# Swapping residues on a nanobody against CorA

The target is the magnesium and cobalt transport protein CorA from Bacteroides, possibly a single domain of it.

Target sequence: MEKENKILIFRTSITQRRDIKRIGELLAEFPQIDKWNVDFEDWEKILRIECRDISALEISEVLRNNHIFATELE

Starting nanobody (VHH): QLQLVESGGGLVQAGGSLRLSCTASGSTGLMGWFRQGPGKEREFVAVISRSGSRRYYVDSVKGRFTISRDNAKNTLYLQMNSLKSEDTAVYYCAASDRSSSALSYWGKGTRVTVSS

Computed backbone of the complex, before any changes:
């Protein structure tokens, strides 16, 4: 059996809807990501990622290097 | 490992209410509800932080559903009001362990059927 997917949830610093497209371009580099979504209407701009075998730290580092700050929801 | 058991599903008429529960076998971090309707992919419903201070909902349930938790009982709740036929689904509890925020533990689900 393949490993089960996990859901990572981040609060983000994005402010514009065009930032959603940019997040998608960055996340497309990870074959371990199956699905993702940004709830832009939420004031914390919640990013949800369904993935396998990739850590929240790896994802947040790539976003940070591209000036998108994301903090795991705890 | 952490085990999650949902309960509270059933048959209800449109406009009615149900309360779902999910009991965890140990301490949890992030917890949430997902659902899968007939012929559809699993979708996010709601998530609640460990402390209960932050709660987020999919737009289609805002104002109708309330997520809450009782950490002393290791139990997650979903109060569902003003139910609609499109709310018909198997509802799944998801959780992280206490030291993580990755929702990686899943219950087997509880079925909710909303009749018109």
């Amino acid at each position: 059996m393949e490993k089960e997917n996990k859901i990572l949830i981040f609060r983000t610093s994005i402010t514009q809807r065009r930032d959603i497209k940019r997040i998608g371009e960055l996340l497309a580099e990870f074959p371990q990501i199956d699905k993702w979504n940004v709830d832009f209407e939420d004031w914390e701009k919640i990013l949800r990622i369904e993935c396998r075998d990739i850590s929240a730290l790896e994802i947040s580092e790539v976003l940070r290097n591209n000036h998108i700050f994301a903090t795991e929801l705890e | 490992q952490l085990q999650l058991v949902e309960s509270g599903g059933g048959l209800v008429q449109a406009g009615g209410s149900l309360r779902l529960s999910c009991t965890a076998s140990g301490s949890t971090g992030l917890m949430g509800w997902f659902r899968q309707g007939p012929g559809k992919e699993r979708e996010f419903v709601a998530v609640i932080s460990r402390s209960g201070s932050r709660r987020y909902y999919v737009d289609s349930v805002k104002g109708r559903f309330t997520i809450s938790r009782d950490n002393a009982k290791n139990t997650l709740y979903l109060q569902m009001n003003s139910l609609k036929s499109e709310d018909t689904a198997v509802y799944y509890c998801a959780a992280s362990d206490r030291s993580s925020s990755a929702l990686s533990y899943w219950g087997k689900g509880t079925r909710v059927t909303v009749s018109s």

All structures and outcomes here are computed predictions, and none has been checked by experiment. Numbering runs sequentially along each chain, without an antibody scheme.

The starting binder covers the target's hydrophobic I7, I9 and L73. Binder F34, L103 and W106 gather around I7, while L30 and V47 rest against I9 and L73. Binder R54 and Y56 meet an acidic target loop around E44. Elsewhere, binder E41 and R42 form salt bridges with target K35 and E50 respectively, binder F44 leans on target R48, and binder D59 lies near the like-charged target D39.

## Round 1: S49N

Binder S49, which only grazes the target's last residue, E74, becomes asparagine. Predicted affinity is about the same, and the starting design remains the running best. N49 lies against E74 and hydrogen bonds to its backbone, but binder V47 loses target L73, so gain and loss may cancel.

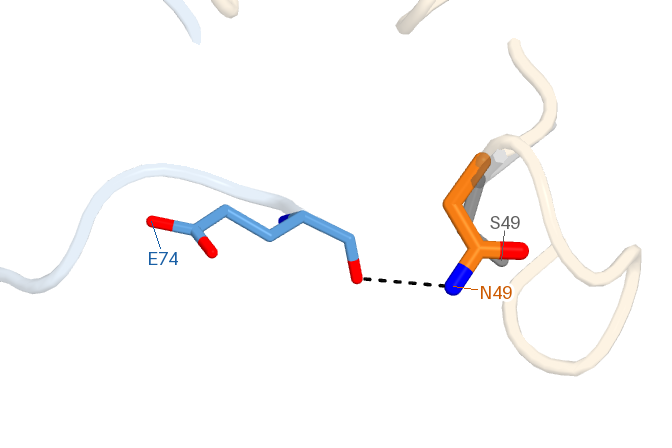
S49N beside target E74, with the old side chain in gray, the new one in orange and the target in blue. These views use one predicted model apiece and draw its polar contacts as dashes; only those that persist from model to model count as bonds in the text.

## Round 2: S104E

Glutamate replaces binder S104, which brushes target E4 and K6. The modelled interaction hardly changes, and the swap is dropped. E104 rests against K6 without forming a salt bridge, which may be why the added charge brings little.

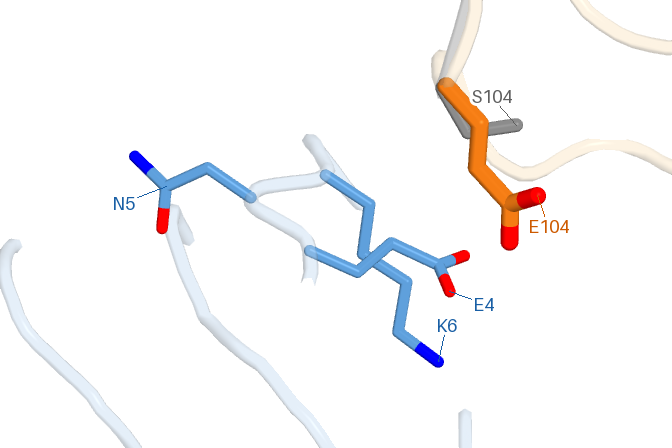
S104E with target E4, N5 and K6.

## Round 3: Y56K+L103V

Binder Y56 lies against target D42, E44, I46 and L73 and hydrogen bonds to E44. Binder L103 nestles against target I7, and their backbones share a hydrogen bond. With both swapped, predicted affinity is far lower. The variant cannot be placed reliably, so its contacts are unknown, and this round cannot separate the swaps.

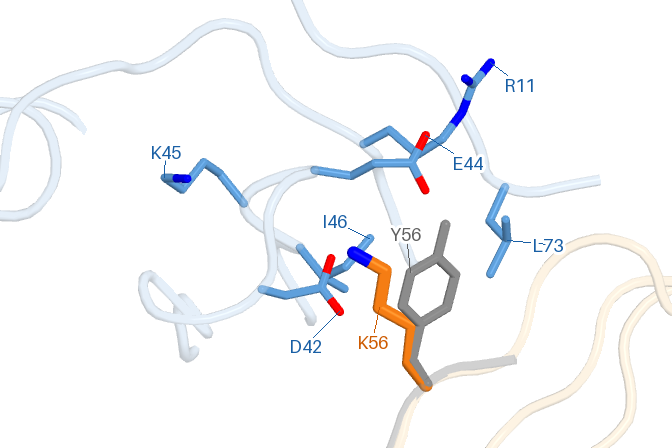
Y56K, laid onto the earlier design's pose, with target R11, D42, E44, K45, I46 and L73.

## Round 4: S104V

Binder S104, in faint contact with target E4 and K6, now becomes valine. Predicted affinity holds level, and serine stays. V104 meets K6, while binder R54 slips off target R11. Since acidic and hydrophobic replacements fare alike, this position probably contributes little.

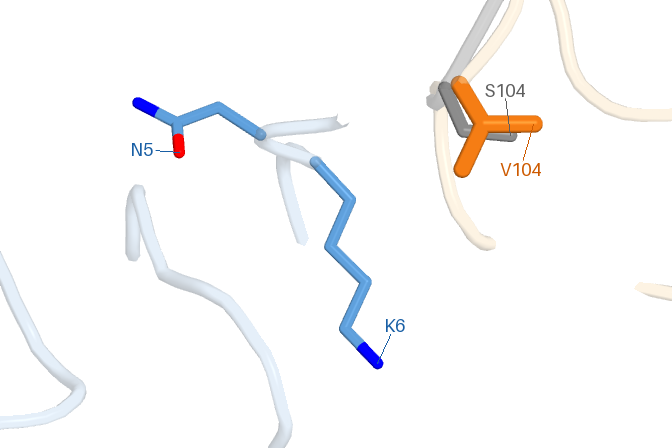
S104V with target N5 and K6.

## Round 5: R50L+S101Y

Binder R50 just reaches target E74, while binder S101 sits against target E72 and hydrogen bonds to the backbone of L73. Leucine and tyrosine in their places make the modelled interaction much weaker. L50 still only skims E74, and Y101 lies on E74 without the serine's contacts. The ring may be too large for the serine's spot, though losing arginine near an acidic residue could also matter.

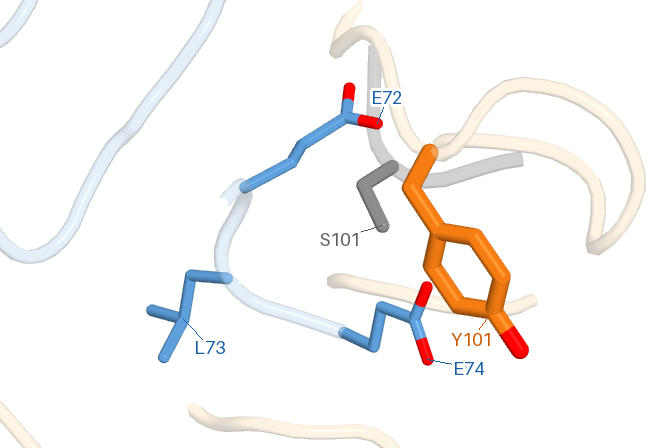
S101Y with target E72, L73 and E74.

## Round 6: L103Q

Glutamine replaces binder L103, which lies against target I7 and bonds to its backbone. Predicted affinity falls sharply, and no trustworthy arrangement of the complex emerges. Glutamine could make the same backbone bond, so the side chain probably matters, perhaps by holding this stretch in place beside the target strand.

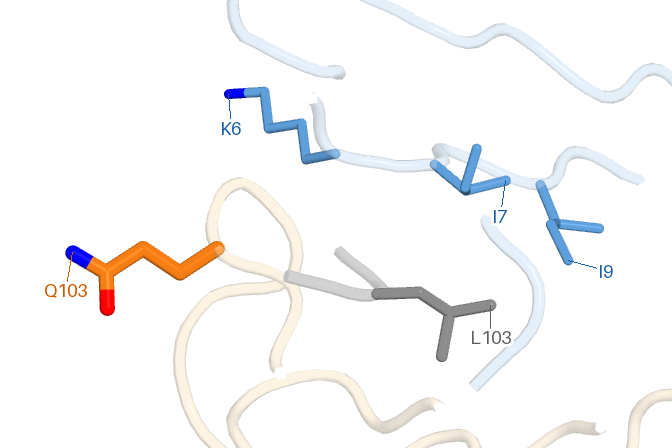
L103Q, laid onto the earlier design's pose, with target K6, I7 and I9.

## Round 7: R54K

Binder R54 forms a salt bridge with target E44 and lies along L73 and R11, despite sharing R11's charge. With lysine here, the modelled interaction gets far weaker. K54 keeps the salt bridge but leaves R11 and L73, and binder V47 also loses L73. Charge alone seems insufficient: arginine's broad, flat tip likely supplies packing that lysine cannot.

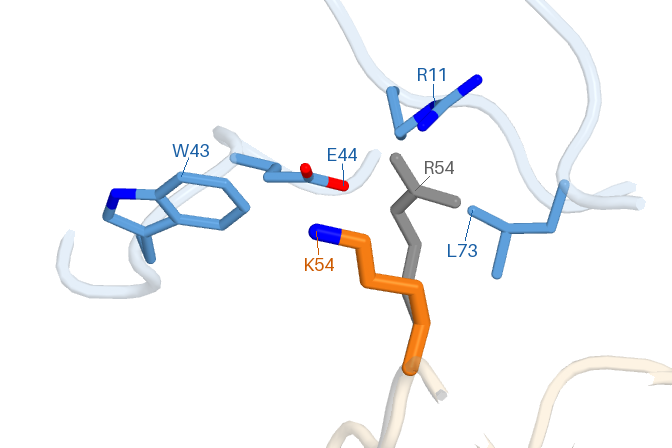
R54K with target R11, W43, E44 and L73.

## Round 8: S49N+R55A

These swaps alter binder S49, at the fringe of target E74, and binder R55, which has no lasting target contact. The result is a much lower predicted affinity. N49 meets E74 and A55 finds no steady partner, while binder V47 loses target L73 and binder R54 loses its packing against R11 and L73. Because S49N alone is neutral, R55A is implicated, by itself or in combination. R55 may help position its neighbours.

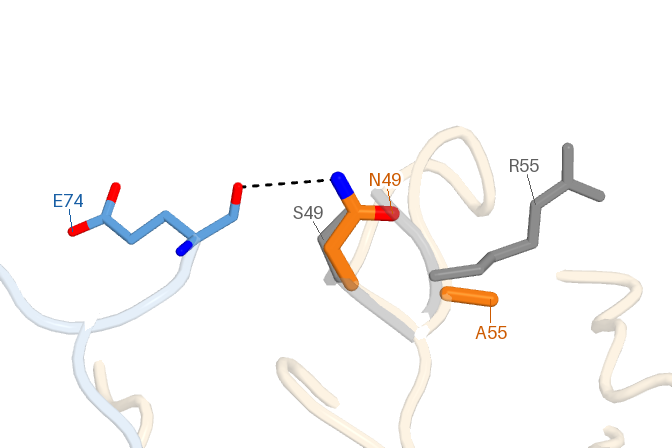
S49N+R55A with target E74.

## Round 9: D97E

Binder D97, which makes no consistent contact with the target, is lengthened to glutamate. The modelled interaction is essentially unchanged, so the swap is not kept. E97 finds no partner either, and a similar side chain away from the interface presumably matters little.

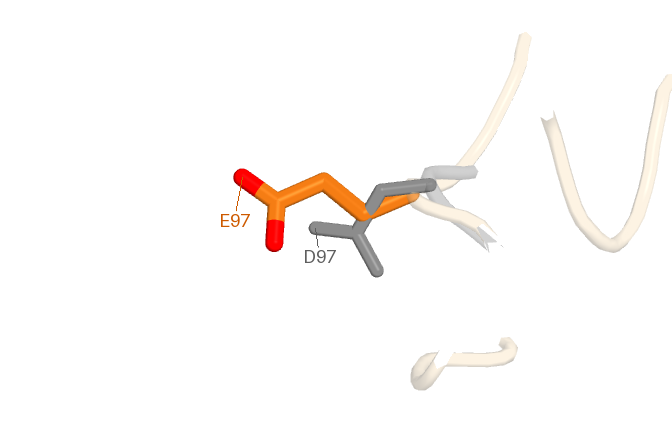
D97E, with no target residue close enough to be drawn.

## Round 10: R54K+L103Y

Lysine replaces binder R54, which contacts target R11, E44 and L73, and tyrosine replaces binder L103, the partner of target I7. Predicted affinity drops steeply, and the binder's placement is uncertain. R54K is already costly alone, so the tyrosine's own effect cannot be read.

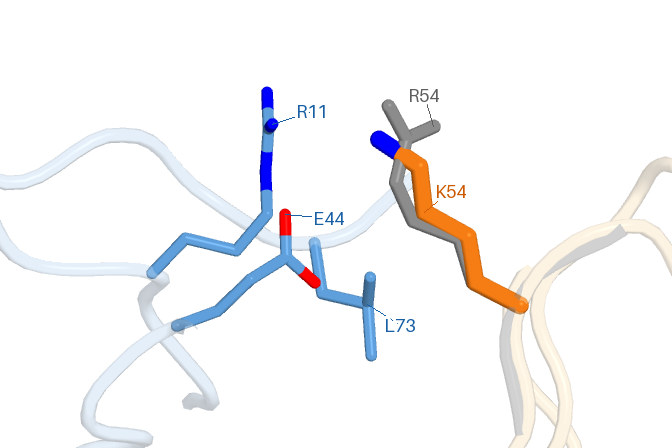
R54K, laid onto the earlier design's pose, with target R11, E44 and L73.

## Round 11: R50F+S101F

Phenylalanine goes in at both binder R50, which skims target E74, and binder S101, which engages target E72 and the L73 backbone. The modelled interaction weakens greatly, leaving no dependable contacts to inspect. As in round 5, bulk at 101 is a plausible cause that cannot be separated from the loss of R50.

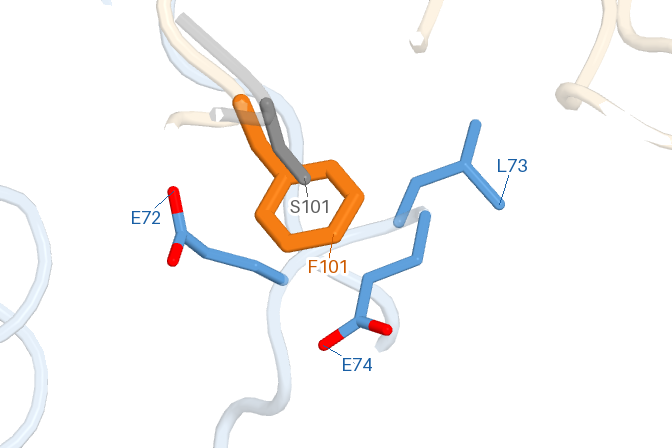
S101F, laid onto the earlier design's pose, with target E72, L73 and E74.

## Round 12: R54L+S101W

Binder R54, set among target R11, E44 and L73, becomes leucine, and binder S101, beside target E72 and L73, becomes tryptophan. Predicted affinity is far lower, so the starting design is still the running best. The complex has no reliable geometry. Leucine cannot form a salt bridge and tryptophan may crowd the target, so either could be responsible.

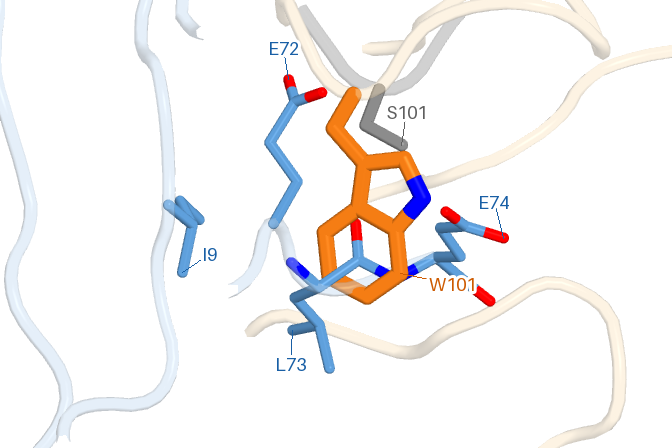
S101W, laid onto the earlier design's pose, with target I9, E72, L73 and E74.

## Round 13: Y56K

Lysine replaces binder Y56, whose ring meets target D42, E44, I46 and L73. The modelled interaction gets stronger, and this becomes the running best. K56 stays against D42 and I46 and forms salt bridges with D42 and E44. Matching the loop's negative charge apparently outweighs the L73 contact lost here and at binder V47. In hindsight, the drop in round 3 points to L103V, alone or paired with the lysine.

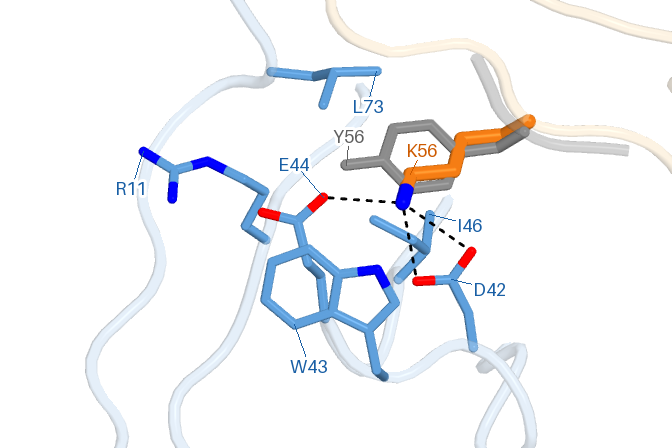
Y56K with target R11, D42, W43, E44, I46 and L73.

## Round 14: S53D+A102G

On the design carrying K56, binder S53 has no steady partner, and binder A102 lightly brushes target K6, I7, L8 and E72. Predicted affinity is higher after the swaps, and both are carried forward. D53 still lacks a partner, but the G102 backbone hydrogen bonds to E72. Binder R50 gains a backbone-to-backbone bond with target E74, while binder S101 gives up E72 and L73. Glycine may let the loop settle more comfortably, although neither swap is tested alone.

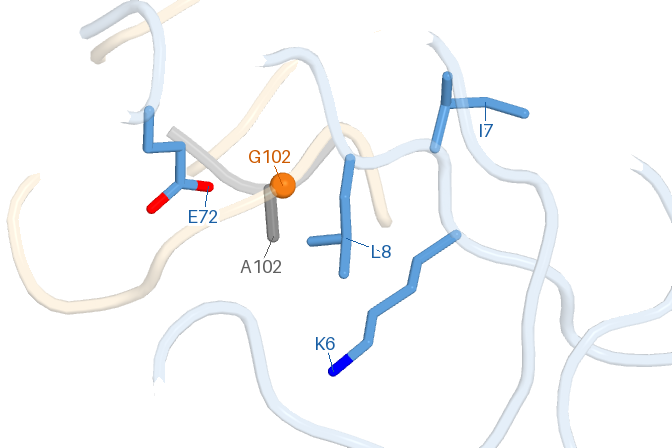
A102G with target K6, I7, L8 and E72.

## Round 15: L30N

Binder L30, resting against target L73 in the running best, becomes asparagine. A much weaker modelled interaction follows, and leucine stays. The variant has no convincing placement, but a polar amide probably makes a poor cover for this hydrophobic surface.

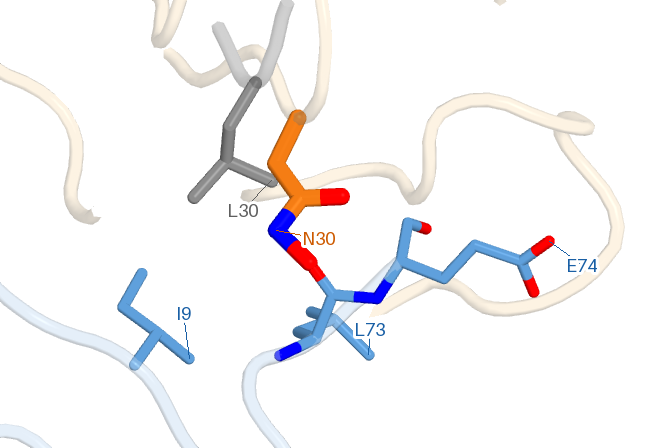
L30N with target I9, L73 and E74.

## Round 16: K56H

Histidine replaces binder K56, which touches target I46 and forms salt bridges with D42 and E44. Predicted affinity rises, giving a new running best. H56 fits against D42, W43, E44 and I46 and hydrogen bonds to D42, W43 and E44. The binder's R55 backbone also bonds to W43, and its V47 regains target L73. In exchange, binder L103 loses its packing against target I7, and binder W106 loses a hydrogen bond to the target's N5 backbone. A compact ring that can donate and accept hydrogen bonds seems to fit this loop better than either tyrosine or lysine.

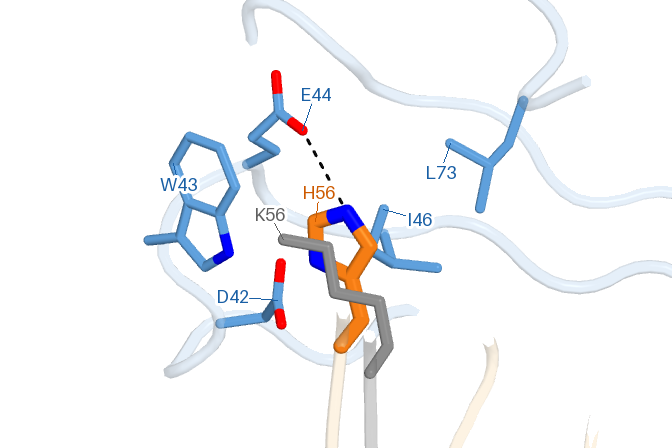
K56H with target D42, W43, E44, I46 and L73.

## Round 17: L103Q

Binder L103, now linked to target I7 only through the backbone, is again changed to glutamine. The modelled interaction is far weaker, and the swap is discarded. No reliable pose is available to explain the drop, but leucine may support the local shape even without lying against I7.

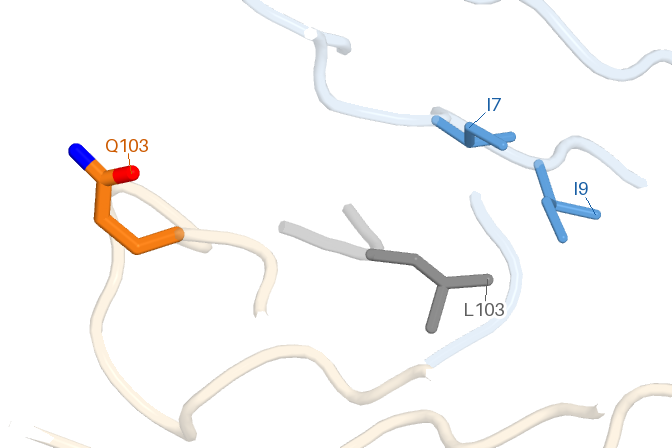
L103Q, laid onto the earlier design's pose, with target I7 and I9.

## The final design and what the target favors

The best design overall comes from round 16 and carries S53D+Y56H+A102G relative to the start. Its predicted affinity is far higher than the starting design's, and its interface is modelled with confidence.

Final sequence: QLQLVESGGGLVQAGGSLRLSCTASGSTGLMGWFRQGPGKEREFVAVISRSGDRRHYVDSVKGRFTISRDNAKNTLYLQMNSLKSEDTAVYYCAASDRSSSGLSYWGKGTRVTVSS

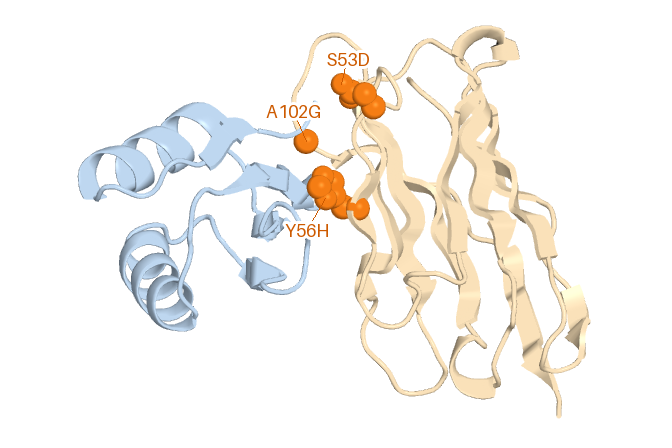
The whole final complex, with the target in pale blue, the binder in pale orange and the side chains changed by S53D+Y56H+A102G as orange spheres.

The predictions favor hydrophobic cover for target I7, I9 and L73, with leucine kept at binder positions 30 and 103. Binder F34, V47 and W106 share that surface but are untested, as are the salt bridges from binder E41 and R42. At the target's D42–E44 loop, they favor histidine at binder 56, ahead of lysine and then tyrosine, alongside arginine at 54 and probably 55. Along target E72–E74, they favor hydrogen bonds from the binder's small S101 and G102 and its R50 backbone, though G102 is only tested together with D53.

The changes to avoid, by these predictions, are polar amides at binder 30 or 103, lysine at 54, and an aromatic ring at 101 paired with a hydrophobic residue at 50. The single swaps tried at 49, 97 and 104 make little difference.